# Side-chain replacements in a nanobody against a putative transcriptional regulator

The target is a putative transcriptional regulator from Enterobacteriaceae, possibly just one domain of it. The site is a helical surface of aromatic and aliphatic side chains mixed with polar and acidic ones.

Target sequence: MYLDTSNVQSLKEKLLLCAVNEFAEYGYEGARVDNIVKAAGCSKQTVYHHFGNKENLFIEVLEYTWNDIRQKEKALDFSDLPPQKAIEKIIDFTWDYYIANPWFLKIVHSENQSKGVHYAKSQVS

Starting nanobody: QLQLVESGGGLVQAGGSMRLSCAASRNIDYFITGWHRQAPGKQRELVAKILGSIITYADSVKGRFTISRDNTKNTVYLQMNSLKVEDTAVYYCAAIDFDEPLLYWGQGTQVTVSS

Backbone model:
């Protein structure tokens, strides 16, 4: 288990975090909705109500994954830093983030192996 | 697919010096590379990291340890001077691929500092 799901305020958010853990552990193909709903304490119908299907759930997991690093990177304070110090801060952030967040690396690696097929499908409406 | 192999560890008296090497199996020009260490019963902690001219040291080793990298040999070095008993740990080489989010660890090399 990579993310703590005990402090979330909504069932949809809890489902999303449980999905992050499942997809990080098993990848898209190996992940099972049954495990996600068991971890969240709800039914498959609840997952499909909020997300539609496994693929849409994974797309939201991808969005959560990239938003997490992006929001933390945006919180970095670069005010009045010389360029070398700004680069140093980015390097420190990247190193620390990757080491602290193995779930991020696993999910991004999983989508790279799928060559972005799930993200591309979300853009075809 | 990147392999990291540490060498150079062993037994050394306090106040002594030691140089660790980390050989990478391929080009590491765009990797952030560095060293962590883990003493018995403690969490793994950063020692030093390097990308180009940007170098970071943990406060506990600053002024005593020097990290360097030879990109033509795909090798990262840690020169450890004025060694203390508290520097005793397994030292692990690490590399992060900046272009693709991947983290690689070596198997580690033991450094033991005796008083």
């Amino acid at each position: 288990m990579y993310l703590d799901t005990s402090n979330v305020q909504s069932l949809k958010e809890k489902l999303l975090l449980c999905a992050v853990n499942e997809f990080a552990e098993y990848g898209y193909e190996g992940a099972r909705v049954d495990n996600i709903v068991k971890a969240a304490g709800c039914s498959k119908q609840t997952v499909y109500h909020h997300f539609g299907n496994k693929e849409n759930l994974f797309i939201e997991v991808l969005e959560y994954t990239w938003n997490d690093i992006r929001q933390k990177e945006k919180a970095l304070d670069f005010s009045d830093l010389p360029p070398q110090k700004a680069i140093e801060k980015i390097i420190d952030f990247t190193w620390d983030y990757y080491i602290a967040n193995p779930w991020f690396l696993k999910i991004v690696h999983s989508e790279n192996q799928s060559k972005g097929v799930h993200y591309a499908k979300s853009q075809v409406s | 697919q990147l392999q990291l192999v540490e060498s150079g560890g062993g037994l050394v008296q306090a106040g002594g010096s030691m140089r660790l090497s980390c050989a990478a199996s391929r080009n590491i020009d765009y990797f952030i590379t560095g060293w962590h260490r883990q003493a018995p019963g403690k969490q793994r902690e950063l020692v030093a990291k390097i990308l180009g001219s940007i170098i970071t040291y943990a406060d506990s080793v600053k002024g005593r340890f020097t990290i360097s990298r030879d990109n033509t040999k795909n090798t990262v070095y840690l020169q450890m001077n004025s060694l203390k008993v508290e520097d005793t740990a397994v030292y692990y080489c690490a590399a992060i691929d900046f272009d693709e989010p991947l983290l690689y660890w070596g198997q580690g090399t033991q450094v033991t500092v005796s008083s």

All structures and binding outcomes here come from computational predictions of the complex, not from measurements. Numbering runs sequentially along each chain and follows no antibody scheme.

In the starting model, the binder's CDR1, CDR2 and nearby framework gather around target Ile91, Asp92 and Trp95, while CDR3 reaches toward target Trp66, Tyr98 and Leu105. Each round is compared with the current lead, which at first is the starting nanobody.

## Round 1: G34A, D97F, P101A

With G34A, D97F and P101A together, predicted binding is greatly reduced, and the set is dropped. Binder Gly34 and Asp97 only graze the target, whereas Pro101 rests against target Trp66, Tyr98, Phe104 and Val108. Alanine may cover that patch less well, but the variant has no reliable docking arrangement, and no single replacement can be blamed.

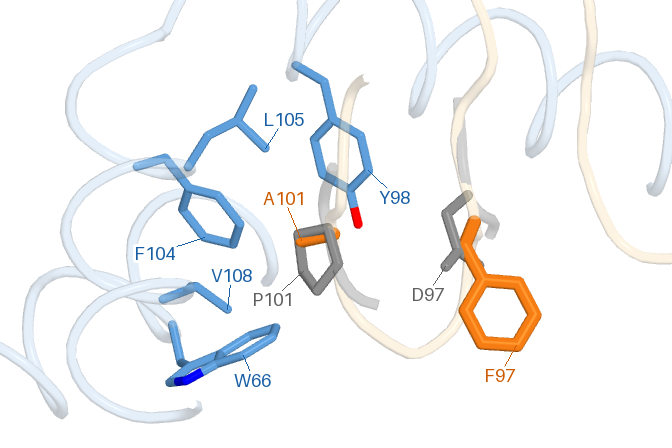
P101A and D97F near target Trp66, Tyr98 and Phe104, with old side chains in gray, new ones in orange and target residues in blue. These views use one predicted model apiece and draw its polar contacts as dashes; the text follows the consensus of the predictions, so the two can differ.

## Round 2: G34Y, P101L, L102R

Combining G34Y, P101L and L102R makes the modelled interface deteriorate sharply, so the current lead stays. The binder can no longer be placed with confidence. Tyrosine at CDR1 position 34 might crowd target Trp95, or the CDR3 replacements might fit poorly near target Tyr98 and Leu105.

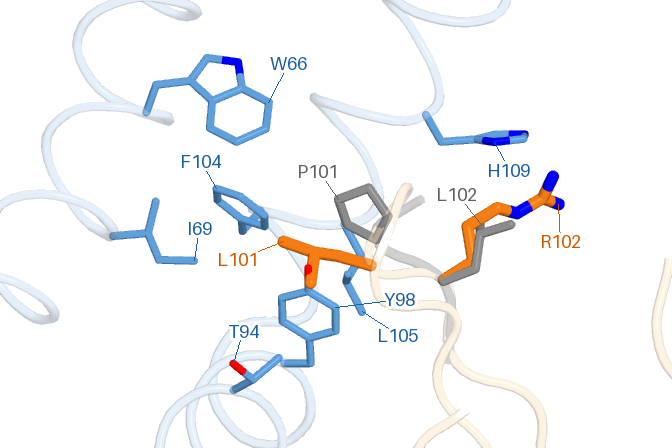
P101L and L102R, overlaid on the earlier design's pose, near target Trp66, Tyr98, Leu105 and His109.

## Round 3: P101D

P101D alone reduces predicted binding and is not kept. The aspartate still meets target Val108 and hydrogen-bonds to target Asn112, but gives up proline's contacts with target Trp66, Tyr98 and Phe104. Gains elsewhere, including a salt bridge from binder Lys49 to target Asp96, do not compensate. A small charged group is probably a poor partner for those aromatic rings.

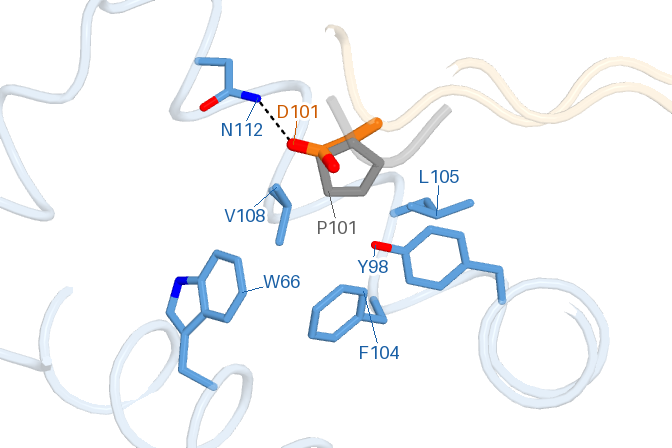
P101D among target Trp66, Tyr98, Phe104, Val108 and Asn112.

## Round 4: I32F, T33V, P101D

When I32F and T33V accompany P101D, predicted binding is about unchanged, and the current lead stands. Binder Asp101 makes the same trade as before. In CDR1, Phe32 keeps isoleucine's contacts with target Ile91 and Trp95 but not Thr94, and Val33, like threonine, only brushes target Trp95. The CDR1 pair seems to offset the aspartate's cost, though the two effects cannot be separated.

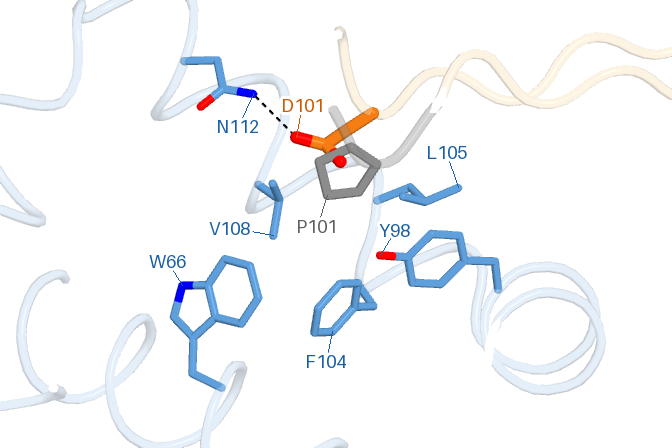
P101D in this combination, with target Trp66, Tyr98, Val108 and Asn112.

## Round 5: S53D

S53D leaves predicted binding essentially unchanged and is not adopted. Ser53 in CDR2 has a glancing contact with target Gln84, and aspartate finds no consistent partner. A position this peripheral can apparently accept a charge.

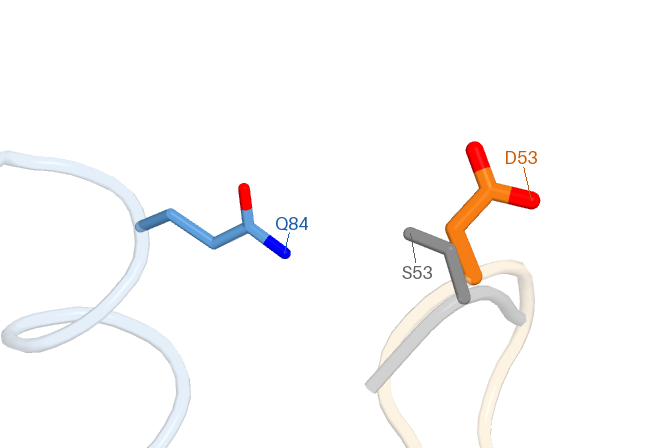
S53D beside target Gln84.

## Round 6: T33L

The modelled interface deteriorates with T33L, which is discarded. Either side chain at this CDR1 position only skims target Trp95. Binder Ile32 loses touch with target Thr94, but the contacts offer no clear explanation. Threonine and valine both branch at the beta carbon and leucine does not, so loop shape may be involved.

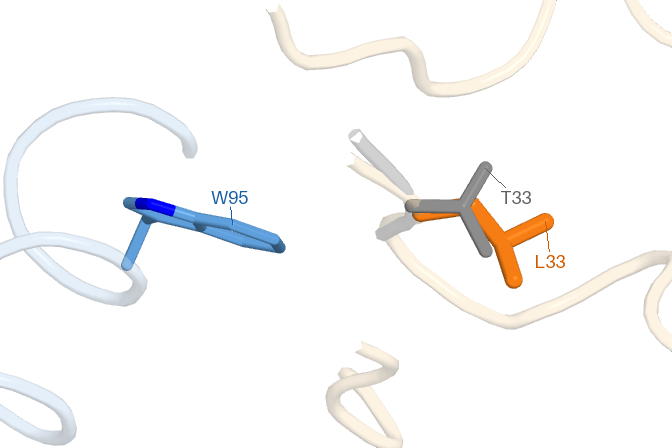
T33L next to target Trp95.

## Round 7: L103D

After L103D, predicted binding is greatly reduced, and leucine stays. In the current lead, this CDR3 residue lies against target Ile99 and Leu105; with aspartate, no dependable complex emerges. Burying a carboxylate between aliphatic side chains strips away its water without supplying a polar partner, a likely reason for the loss.

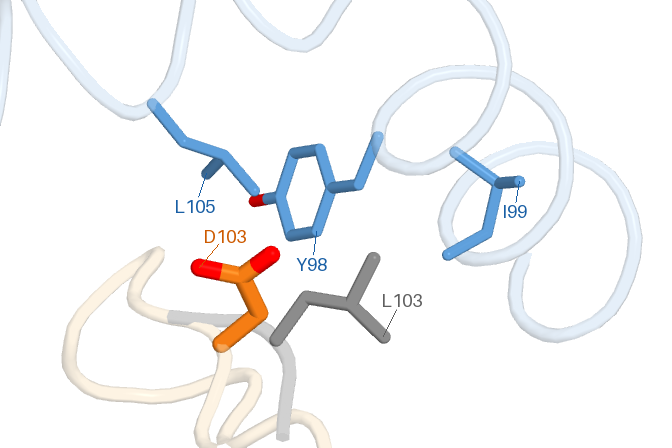
L103D with target Tyr98, Ile99 and Leu105.

## Round 8: I54V

I54V makes little difference to predicted binding, so it is not carried forward. The shorter CDR2 side chain retains target Glu88 and Ile91 but no longer reaches target Ile87. That outlying contact appears to contribute little.

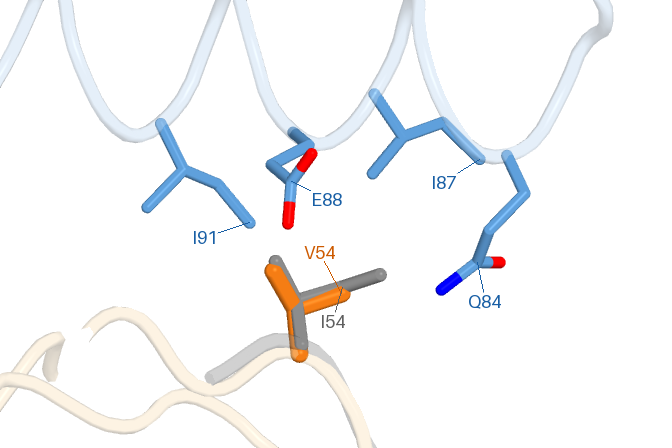
I54V near target Ile87, Glu88 and Ile91.

## Round 9: P101Y

With P101Y, predicted binding is improved, and the variant becomes the current lead. Tyrosine preserves proline's contacts with target Trp66, Tyr98 and Val108 while exchanging target Phe104 for His109. Its CDR3 neighbours also engage that histidine, Glu100 through a backbone hydrogen bond and Leu102 through packing.

A large ring plausibly suits this aromatic patch better than proline or aspartate does. Binder Ile32 again loses target Thr94, which suggests that this loss alone does not explain round 6.

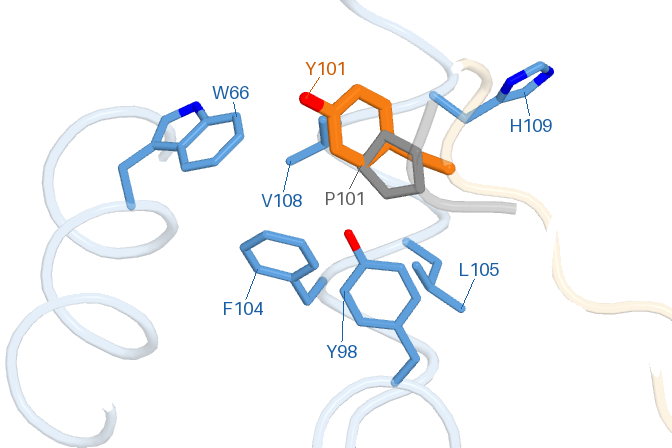
P101Y among target Trp66, Tyr98, Phe104, Val108 and His109.

## Round 10: I96P, F98Y, L102F

Adding I96P, F98Y and L102F reduces predicted binding, and none is retained. In CDR3, Pro96 still meets target Trp95 and Tyr98, and Phe102 still meets target His109. The binder's new Tyr98 keeps phenylalanine's contacts with target Thr94 and Tyr98 and adds a hydrogen bond to the backbone of target Ile91.

Contacts shift elsewhere, with binder Leu46 leaving target Trp95, for example. Proline may constrain the loop unfavorably, but the cause is not isolated. An added hydrogen bond does not guarantee a better modelled interface.

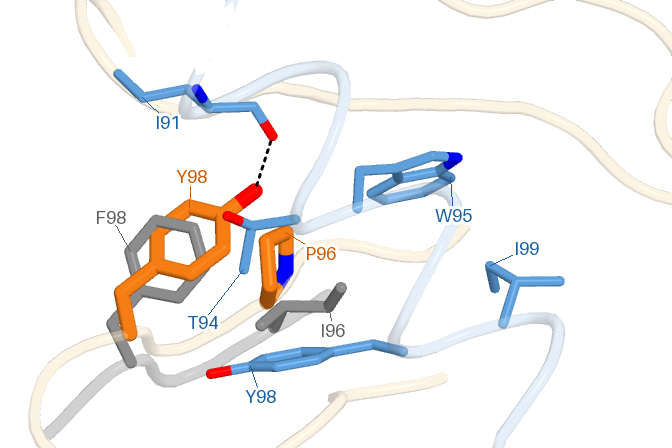
F98Y and I96P with target Ile91, Thr94, Trp95 and Tyr98.

## Round 11: I96R, E100D, Y101F

Under I96R, E100D and Y101F, the modelled interface deteriorates severely, leaving the current lead in place. The variant has no trustworthy pose. Arginine would put a charge where binder Ile96 meets target Trp95 and Tyr98, while shortening binder Glu100 could disturb its hydrogen bond to target Asn112. With those changes present, we cannot tell whether binder Tyr101 needs its hydroxyl.

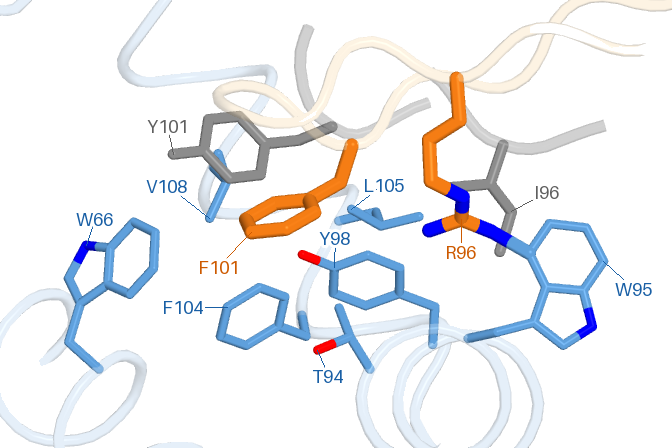
Y101F and I96R near target Trp66, Trp95, Tyr98 and Val108.

## Round 12: L51M

Predicted binding is effectively unchanged by L51M, so leucine remains. Both side chains rest on target Ile91 from CDR2, and their similar size and nonpolar character probably let them do the same job.

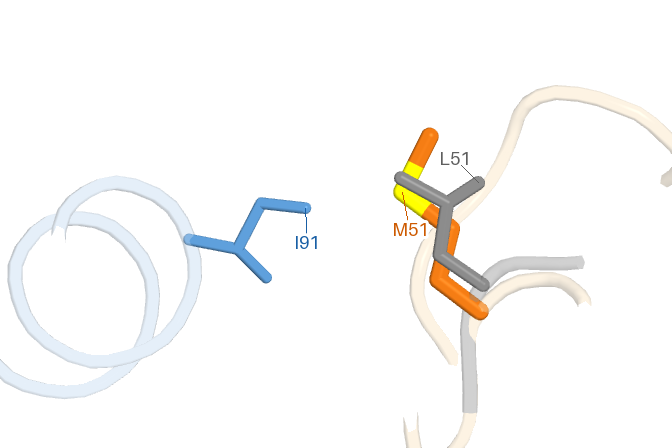
L51M beside target Ile91.

## Round 13: G52A

G52A leaves predicted binding about where it was and is set aside. Neither glycine nor alanine at this CDR2 position makes a lasting target contact, and the loop seems to accommodate the extra methyl group.

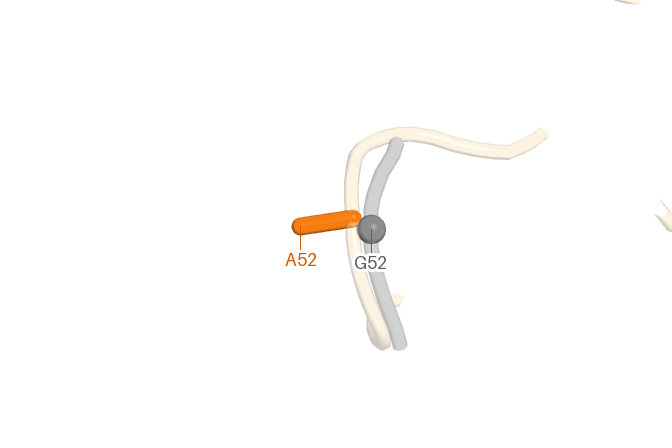
G52A, with no target residue close enough to be drawn.

## Round 14: F31S, F98L, Y101D

Together, F31S, F98L and Y101D greatly reduce predicted binding and are rejected. CDR1 position 31 has no stable target contact before or after. Binder Phe98 lies against target Thr94 and Tyr98, whereas leucine only grazes Thr94.

Binder Asp101 contacts and hydrogen-bonds to target Tyr98 but loses target Trp66, Val108 and His109. The backbone hydrogen bond between binder Glu100 and target His109 also disappears. Losing aromatic coverage from CDR3 is a likely cause, consistent with round 3.

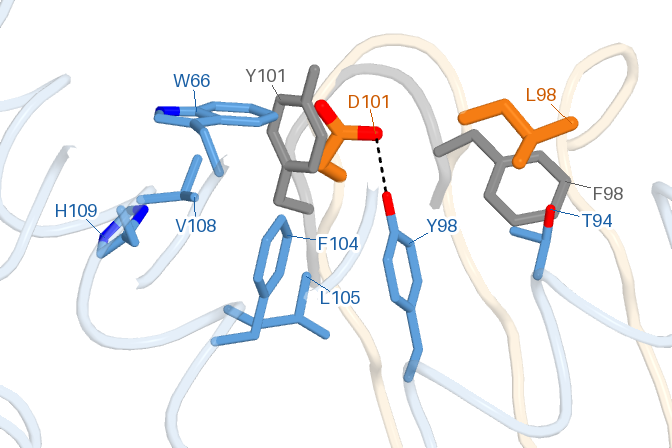
Y101D and F98L with target Trp66, Thr94, Tyr98, Val108 and His109.

## Round 15: I32M, T33V, E100G

With I32M, T33V and E100G, the modelled interface improves, and all three join Tyr101 in the current lead. Binder Met32 contacts target Ile91 and Trp95 as isoleucine does, and Val33 stays marginal. Binder Gly100 gives up glutamate's hydrogen bond to target Asn112 but preserves the backbone bond to target His109.

The gains appear elsewhere in CDR3: Ile96 reaches target Ile99, and Phe98 reaches target Ile91 and Trp95. Glycine may let the loop settle closer, or the CDR1 replacements may reshape its surroundings, but none can be credited individually.

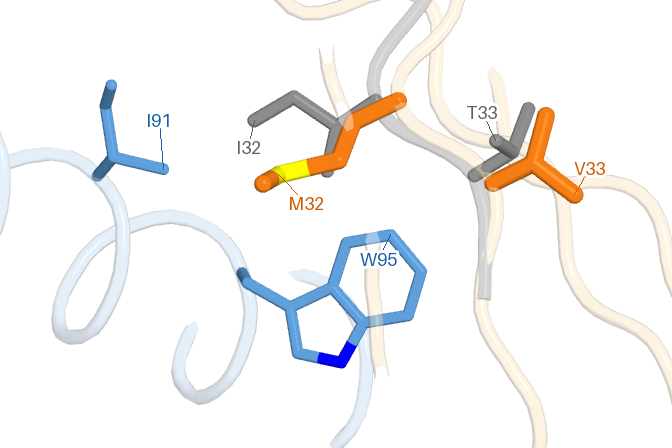
I32M and T33V near target Ile91 and Trp95.

## Round 16: A94M

A94M leaves predicted binding roughly unchanged and is not kept. At the base of CDR3, methionine maintains alanine's contact with target Trp95 and extends to target Ile99. Binder His36 and Ile96 meanwhile lose that same isoleucine, so the larger side chain seems mainly to take over its neighbours' work.

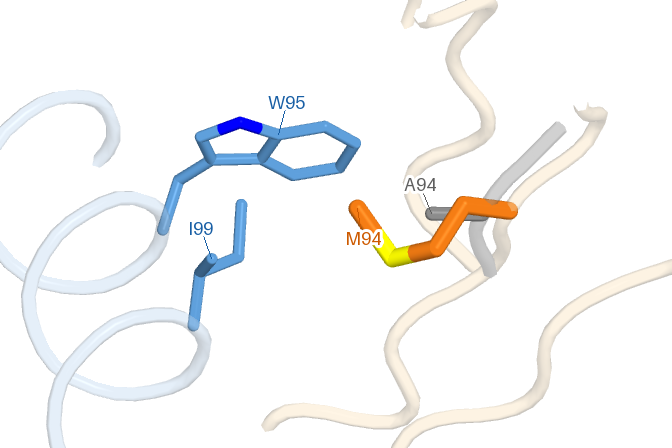
A94M with target Trp95 and Ile99.

## Round 17: L103W

L103W causes a large reduction in predicted binding, and the current lead is retained. Leucine fits against target Ile99 and Leu105, but the tryptophan variant cannot be docked convincingly. Taken with round 7, this suggests that size and shape matter here as well as hydrophobicity.

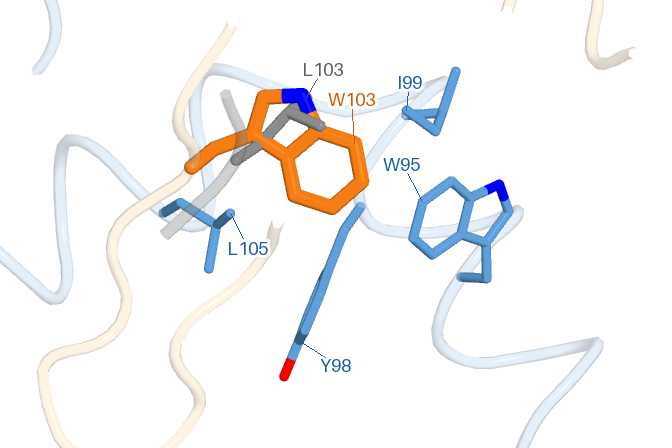
L103W near target Trp95, Tyr98, Ile99 and Leu105.

## The final design and what this target wants

The best design is the one from round 15, carrying I32M, T33V, E100G and P101Y. Its predicted binding is greatly improved over the start, and its interface is modelled with confidence.

Final nanobody: QLQLVESGGGLVQAGGSMRLSCAASRNIDYFMVGWHRQAPGKQRELVAKILGSIITYADSVKGRFTISRDNTKNTVYLQMNSLKVEDTAVYYCAAIDFDGYLLYWGQGTQVTVSS

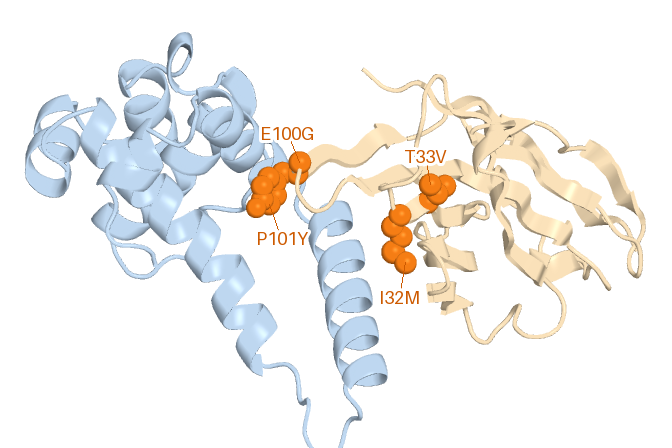
The whole final complex, with the target in pale blue, the binder in pale orange and side chains that differ from the start as orange spheres.

The predictions favor broad nonpolar coverage of the target's helices. Binder Met32, Ile96 and Phe98, with framework His36 and Leu46, surround target Trp95. Framework Trp105 helps cover target Ile99, and binder Lys49 supplies a salt bridge to target Asp92. The framework residues and Lys49 are never replaced, so their value is inferred from contacts alone.

In CDR3, the clearest predicted preferences are tyrosine at position 101, facing target Trp66, Tyr98, Val108 and His109, and leucine at 103, facing target Ile99 and Leu105. Binder Met32, Val33 and Gly100 are favored as a set, and support for keeping Ile96 and Phe98 also comes from combined replacements. CDR2 positions 51 to 54 tolerate the replacements tried without predicted gain.

On the binder, the predictions argue against aspartate at 101 or 103, tryptophan at 103 and leucine at 33. More tentatively, they disfavor arginine or proline at 96, and giving up aromatic packing in CDR3 for a polar contact.